Q: What surface of the target does the binder cover?

A: A patch of strands and neighboring loops on a flavin reductase like domain-containing protein from Candidatus Marinimicrobia. The 63-residue minibinder meets it mainly with its first strand and second helix. All structures and binding effects here are computed, not measured.

Q: These are the starting sequences.

Target: MSLDQAAKKHALRLLHYNVVVVTAGTGEEIIGATVTFFMQSSMDPPLITMAIKADSRLYETLQKSRYFVANLVSRNDQKFASEFFKPRYLINHQMGQFDATAHEKGGAILEAAPVWIGCPVRTIVEEGDHHLVIGEIETVTVTDESKKVMCLSETGWHYGA

Binder: MRYTSVLKEVNEEELKEHIKEAKAKGWKVIEAKSFKEMLKKAKKLNHKIYLVNGRYYILYEVR

Structure prediction before any mutation:
Amino acid sequence: MSLDQAAKKHALRLLHYNVVVVTAGTGEEIIGATVTFFMQSSMDPPLITMAIKADSRLYETLQKSRYFVANLVSRNDQKFASEFFKPRYLINHQMGQFDATAHEKGGAILEAAPVWIGCPVRTIVEEGDHHLVIGEIETVTVTDESKKVMCLSETGWHYGA
Amino acid sequence: MRYTSVLKEVNEEELKEHIKEAKAKGWKVIEAKSFKEMLKKAKKLNHKIYLVNGRYYILYEVR
């Protein structure tokens, strides 16, 4: 029995996906990239689970530094999300064209983000081509309570499937 | 190469101690109410950045 590829693609594209700029690393190797496989996975303890492409520099960095900052993306801020479709490094207070500053425990805070969440990595599950990175929500900063966040389906973009 | 902007989250009592230490060393303390304002102020000097209750404090060495 084989998997119906057209049905699978259709079904997975009906799902709603977050859009988050995830950053990790320390010193001169602070990297960020856009992640869509991102969810709350526990309330107590408060956990985030995300699936990160296993052959990416972001994943390599997460394995080593074991801390990330999740920068939420405002609704309709496609420029912010798309800037990080390719990996960006923190250089002189910028990642790509966006202002950023390093976080003391790792990763970077993006000025464009209305919310950022700092998470130590608890567990990595090595399954498939996107490995699960489970982090505990350690700190949350809301910089603009008026902002709604992006949903991938509202952009016309697709990832996965 | 002299990029030293690192943000540390602290509580009010920790901030008071950091400010006290900074002033004893002749450092200045300024406040910013937004990330953008904070980053603009932090780019000029050797500094430390603290976040307390949505407000940014930049402690910086004069000259």
């Amino acid at each position: 029995m084989s998997l119906d590829q057209a049905a699978k693609k259709h079904a997975l594209r009906l799902l709603h996906y977050n859009v988050v700029v995830v950053t990790a690393g320390t010193g001169e190797e602070i990297i960020g990239a856009t992640v869509t496989f991102f969810m709350q996975s526990s309330m107590d303890p408060p956990l985030i689970t995300m699936a990160i492409k296993a052959d990416s520099r972001l994943y390599e960095t997460l394995q080593k530094s074991r801390y990330f900052v999740a920068n939420l993306v405002s609704r309709n801020d496609q420029k912010f999300a798309s800037e990080f479709f390719k990996p960006r490094y923190l250089i002189n207070h910028q990642m790509g064209q966006f202002d950023a500053t390093a976080h003391e425990k790792g990763g970077a805070i993006l000025e464009a983000a209305p919310v950022w969440i700092g998470c130590p990595v608890r567990t990595i599950v090595e399954e498939g081509d996107h490995h699960l990175v489970i982090g505990e929500i350690e700190t949350v900063t809301v910089t603009d309570e008026s902002k709604k966040v992006m949903c991938l389906s509202e952009t016309g973009w697709h990832y996965g499937a | 190469m002299r990029y030293t902007s690192v943000l540390k989250e602290v509580n009010e009592e920790e901030l008071k101690e950091h400010i006290k230490e900074a002033k004893a060393k002749g450092w200045k303390v300024i406040e910013a109410k937004s990330f953008k304002e904070m980053l603009k102020k932090a780019k000029k000097l050797n500094h430390k950045i603290y976040l307390v209750n949505g407000r940014y404090y930049i402690l910086y060495e004069v000259r």

Each mutant alters the parent sequence, meaning the best binder so far. Binder L7 lies against target T101 and I109, and its backbone pairs with A102 and E104. Does L7R reduce the hold on the target?

A: Yes, the predicted hold is reduced, and no reliable pose emerges. A charged side chain probably suits this partly nonpolar spot poorly.

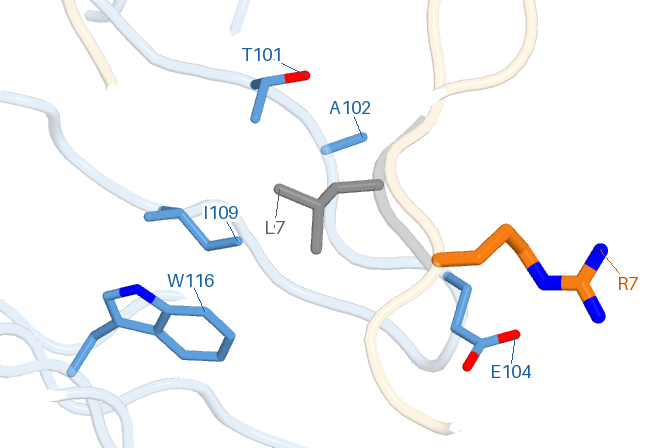
L7R overlaid on the parent's pose near target T101, I109 and W116, with old side chains gray, new ones orange and target residues blue. Dashes in these pictures mark polar contacts in a single prediction; the text counts only contacts that most of the models share.

Q: Binder V6 and K8, in the first strand, rest on target E104, while H18, in the first helix, has no steady contact. Will the target be bound less tightly after V6T+K8G+H18F?

A: No, more tightly, by prediction, and this becomes the parent sequence. T6 keeps its contact, G8 only grazes E104, and F18 stays off the interface. Binder K36 gains a salt bridge to target D99, and binder E9 trades target T139 for a hydrogen bond to W116. No single mutation can be credited.

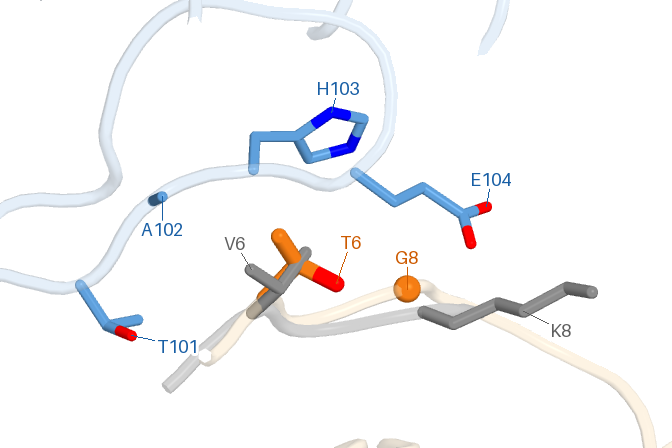
V6T+K8G beside target T101, A102, H103 and E104.

Q: Binder R2 brushes target E28. In the second helix, F35 covers target D99, A100, T101, I109 and E111, and K36 forms salt bridges with D99 and E111. Is R2V+F35R+K36M a better binder than the parent?

A: No, it is predicted to bind far worse and cannot be placed reliably. Burying arginine and losing the salt bridges are both plausible causes.

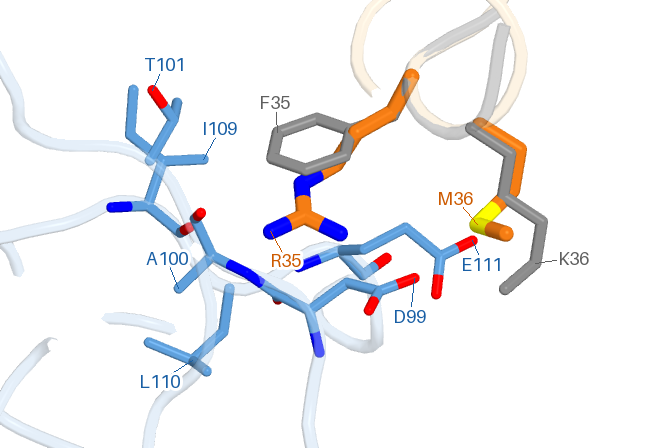
F35R+K36M overlaid on the parent's pose near target D99, I109 and E111.

Q: Binder E9, in a loop, hydrogen-bonds to target H103 and W116. Does E9N hurt or help?

A: It hurts predicted binding, leaving the pose uncertain. Asparagine is shorter and uncharged, so it may not sustain those bonds.

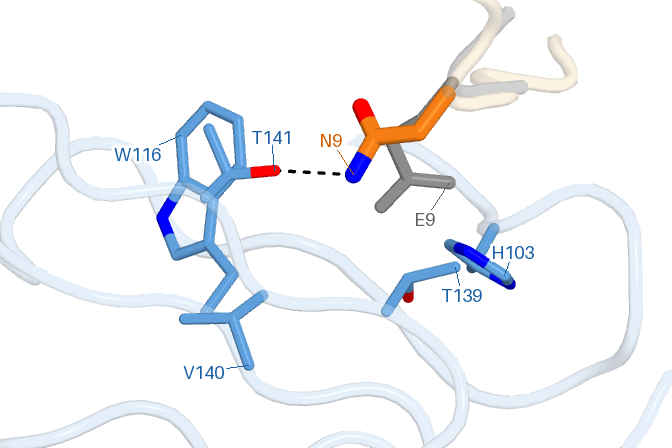
E9N near target H103, W116 and T139.

Q: Binder F35 spans the target patch around A100 and I109. What does F35L do to the interaction?

A: It loosens the modelled interaction greatly, and no dependable pose remains. Leucine is still nonpolar, which suggests the ring's size and flat shape matter.

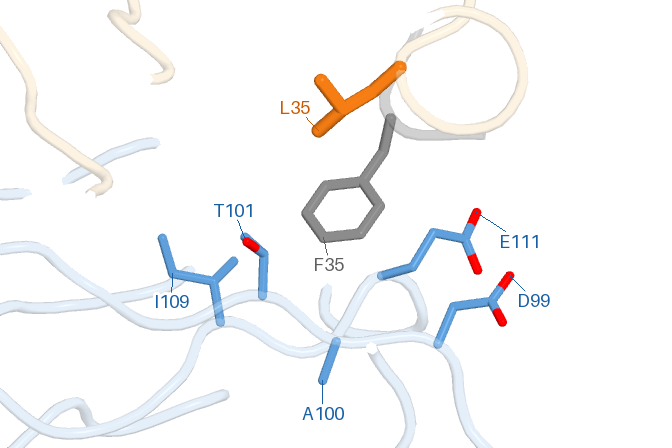
F35L overlaid on the parent's pose near target A100, T101 and I109.

Q: Binder H47, in the third strand, makes no lasting target contact. What is the expected effect of H47A?

A: It is expected to enhance binding greatly, and it joins the parent sequence. A47 stays off the target too, although binder E9 now leans on target H103 and T139. The contacts do not explain so large a gain, so the effect may be indirect.

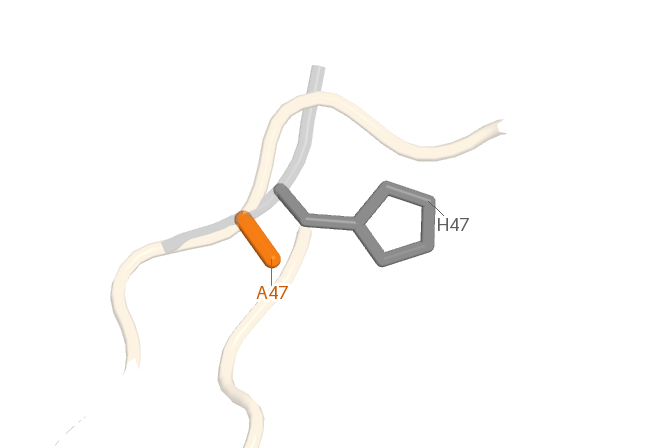
H47A, with no target residue close enough to draw.

Q: Binder L7 still sits against target T101 and I109. Does L7F weaken the hold?

A: No, the predicted hold becomes firmer, and F7 is kept. It preserves the backbone pairing and lies against target I109 and W116. Binder F35 also shifts from target T101 to W116, and E9's hydrogen bond moves from W116 to T139. The larger ring probably completes an aromatic cluster around the tryptophan.

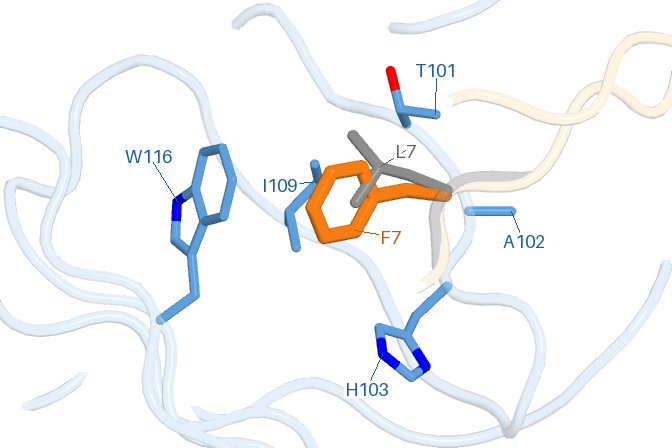
L7F among target T101, I109 and W116.

Q: Binder E9 now hydrogen-bonds to target H103 and T139, though it lies near the like-charged E104. Is the target bound less tightly after E9T?

A: Yes, less tightly in the prediction. T9 merely touches T139. The lost hydrogen bonds apparently outweigh any relief from repulsion.

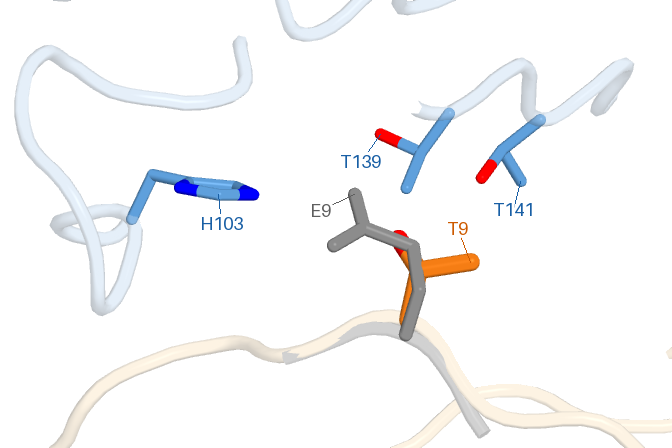
E9T near target H103, T139 and T141.

Q: Binder R2, in the opening loop, now forms a salt bridge with target E28. Suppose I claim R2K binds better. Do you agree?

A: No, predicted binding is about equal, so the parent stays. K2 has no steady target contact, suggesting that this bridge contributes little.

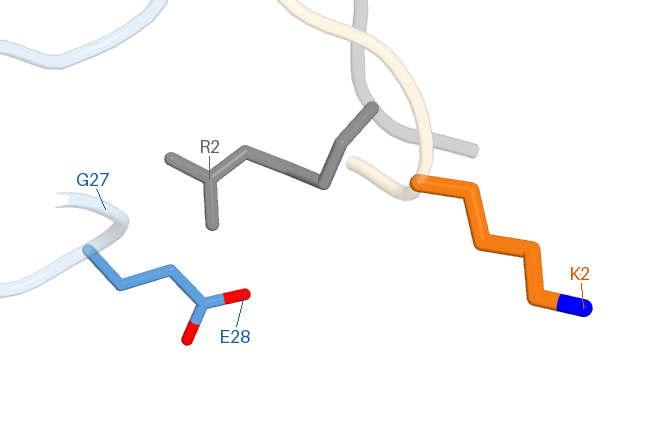
R2K beside target G27 and E28.

Q: Binder G8 hardly meets target E104. Does G8F help or hurt?

A: It hurts, according to the prediction. F8 rests on E104 and the opening loop gains hydrogen bonds to target N92 and H93, but binder E9 loses packing against H103, and F35 against D99. The bulk may shift the binder away from better contacts.

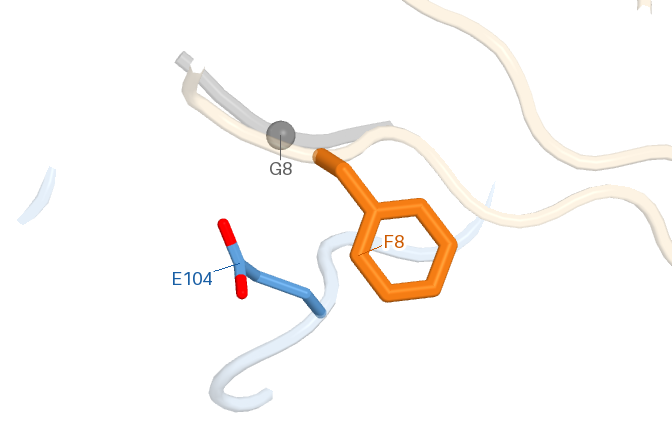
G8F beside target E104.

Q: What does E9Q do to the interaction, given binder E9's bonds to target H103 and T139?

A: It loosens the computed interaction sharply, with no trustworthy pose. Glutamine has nearly the same reach, so the charged carboxylate itself seems to matter.

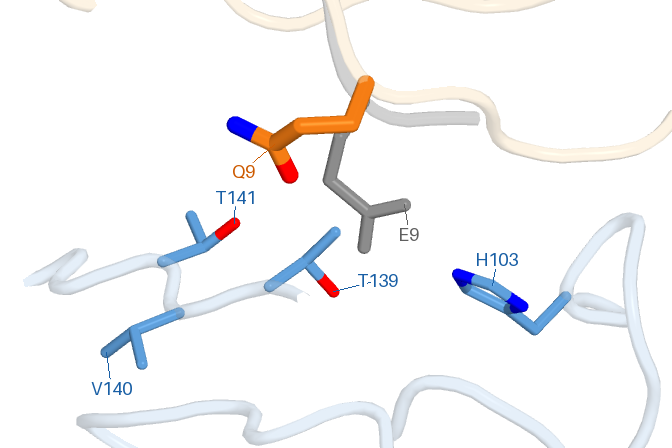
E9Q near target H103, T139 and T141.

Q: Binder L39, in the second helix, sits against target H93 and D99. What should we expect from L39R?

A: It is expected to diminish binding greatly. R39 keeps those neighbors and hydrogen-bonds to target H93 and T101, but binder T6 loses target E104 and E9 loses its bond to T139. Accommodating the long side chain may disturb the first strand.

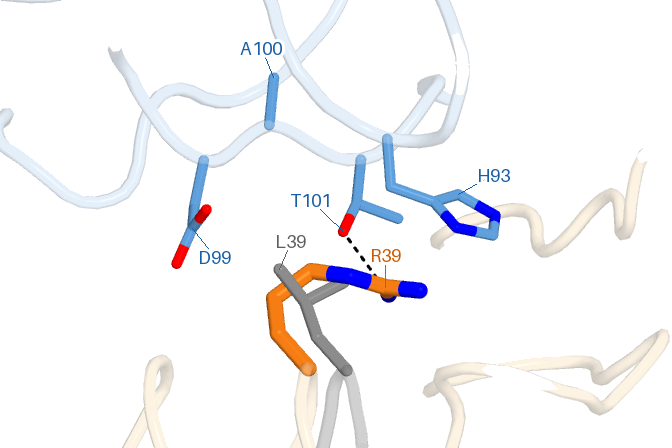
L39R among target H93, D99 and T101.

Q: Binder R2 pairs with target E28, K36 pairs with D99, and L39 touches H93 and D99. Does R2A+K36G+L39F reduce the hold?

A: Yes, the predicted hold is much reduced. Both salt bridges vanish, and F39 moves onto target A100, I109 and their neighbors, the patch binder F35 covers in the parent. That suggests a shifted helix, and glycine may also destabilize it, but the mutations cannot be separated.

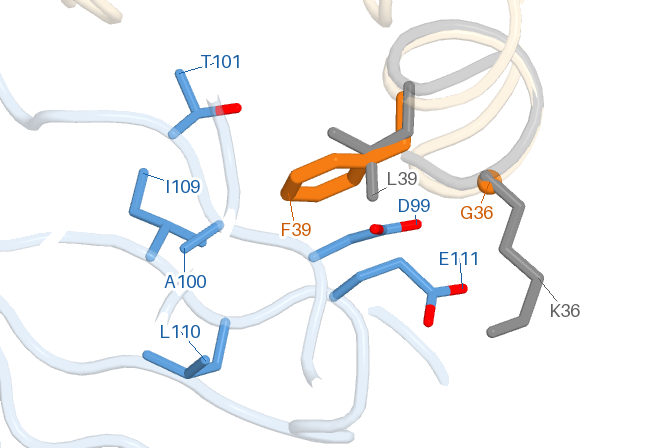
L39F+K36G near target D99, I109 and E111, with the old binder overlaid on the new pose.

Q: Binder G8 skims target E104, L39 meets H93 and D99, and L51, in the third strand, lies on W116. Is the target bound less tightly after G8Y+L39V+L51H?

A: Yes, far less tightly, as modelled. Y8 rests on E104, V39 retains only D99, and H51 leaves W116, just brushing target T141. Binder E9 also loses target H103. Thinner nonpolar packing could be responsible, though any of the three may contribute.

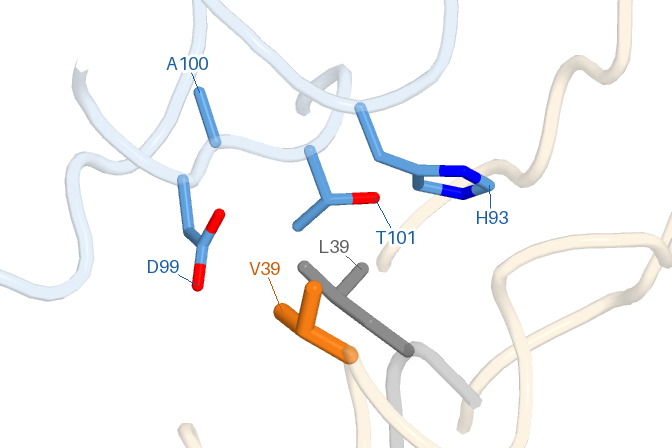
L39V near target H93, D99 and T101.

Q: Binder M38, in the second helix, makes only glancing contact with target T101. Would you agree that M38R binds better than the parent?

A: No, it is predicted to bind far worse, without a settled pose. So faint a contact does not explain this. Methionine may support the binder's own core, where a charge would be costly.

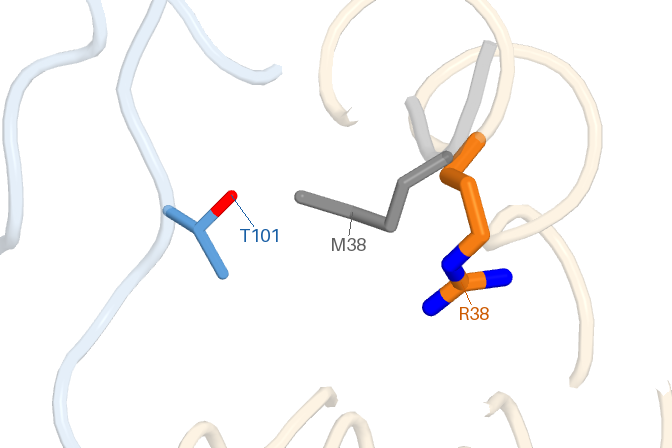
M38R overlaid on the parent's pose beside target T101.

Q: Binder R2 and K36 bridge to target E28 and D99, while F35 contacts D99, A100, I109, E111 and W116. Does R2M+F35Y+K36M hurt or help?

A: It hurts predicted binding badly, and the placement is unreliable. Tyrosine's hydroxyl may not fit, but the removal of both positive charges clouds that inference.

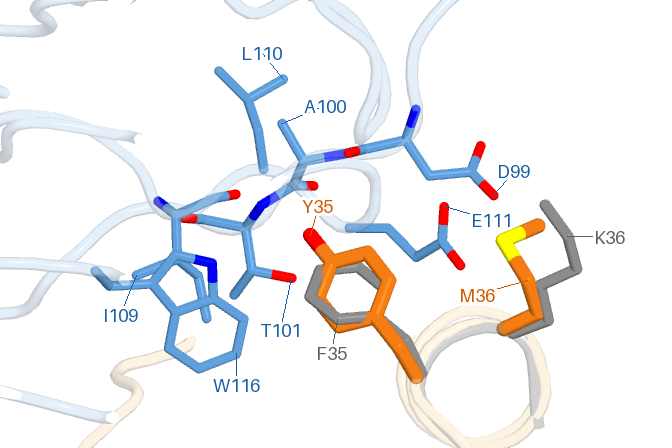
F35Y+K36M overlaid on the parent's pose near target D99, I109 and W116.

Q: Binder S5, in the opening loop, lightly touches target T101 and A102, G8 grazes E104, and L39 meets H93 and D99. What does S5I+G8Q+L39W do to the interaction?

A: It loosens the predicted interaction greatly, giving no credible pose. All three side chains grow, so crowding is plausible, though none is singled out.

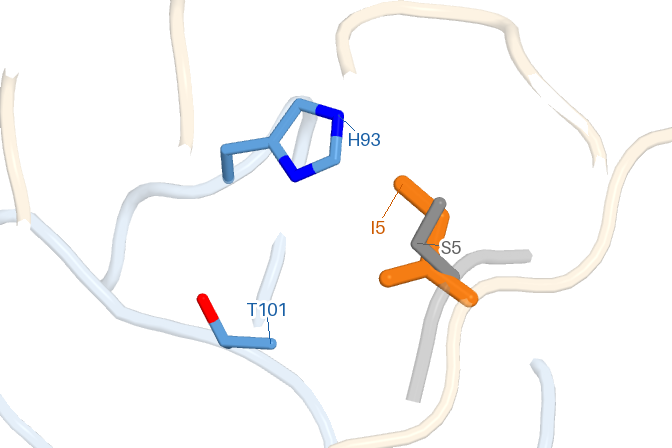
S5I overlaid on the parent's pose near target H93 and T101.

Q: Which design comes out best overall?

A: The one carrying V6T+L7F+K8G+H18F+H47A. It is predicted to bind far better than the start, with a confidently modelled interface.

Its sequence is: MRYTSTFGEVNEEELKEFIKEAKAKGWKVIEAKSFKEMLKKAKKLNAKIYLVNGRYYILYEVR

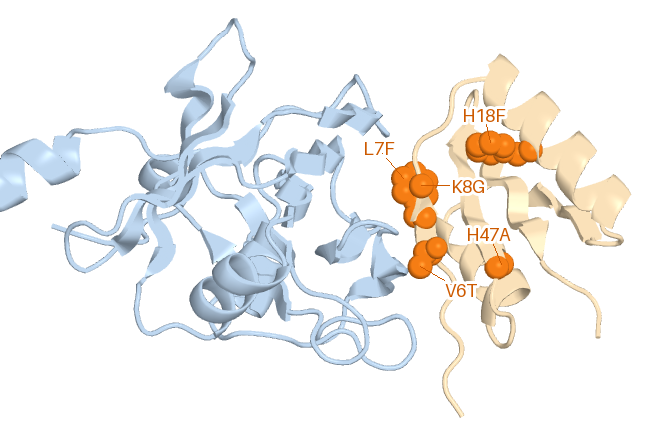
The final complex, with the target pale blue, the binder pale orange and side chains that differ from the start as orange spheres.

Q: What does this target want from a binder?

A: The predictions favor a strand whose backbone pairs with target A102 and E104, and phenylalanines at binder positions 7 and 35 against target I109 and W116, with binder L51 alongside. They favor glutamate at binder 9 for target H103 and T139, and leucine at 39 for H93 and D99. Binder K36 complements target D99, although neither it nor L51 is tested alone. Away from the interface, alanine is preferred over histidine at 47, while arginine and lysine serve about equally at 2.

The predictions argue against arginine at binder 7, 38 or 39, leucine at 35, a bulky ring at 8, and neutral stand-ins for E9. Extra contacts from one side chain can come with a weaker predicted interface overall.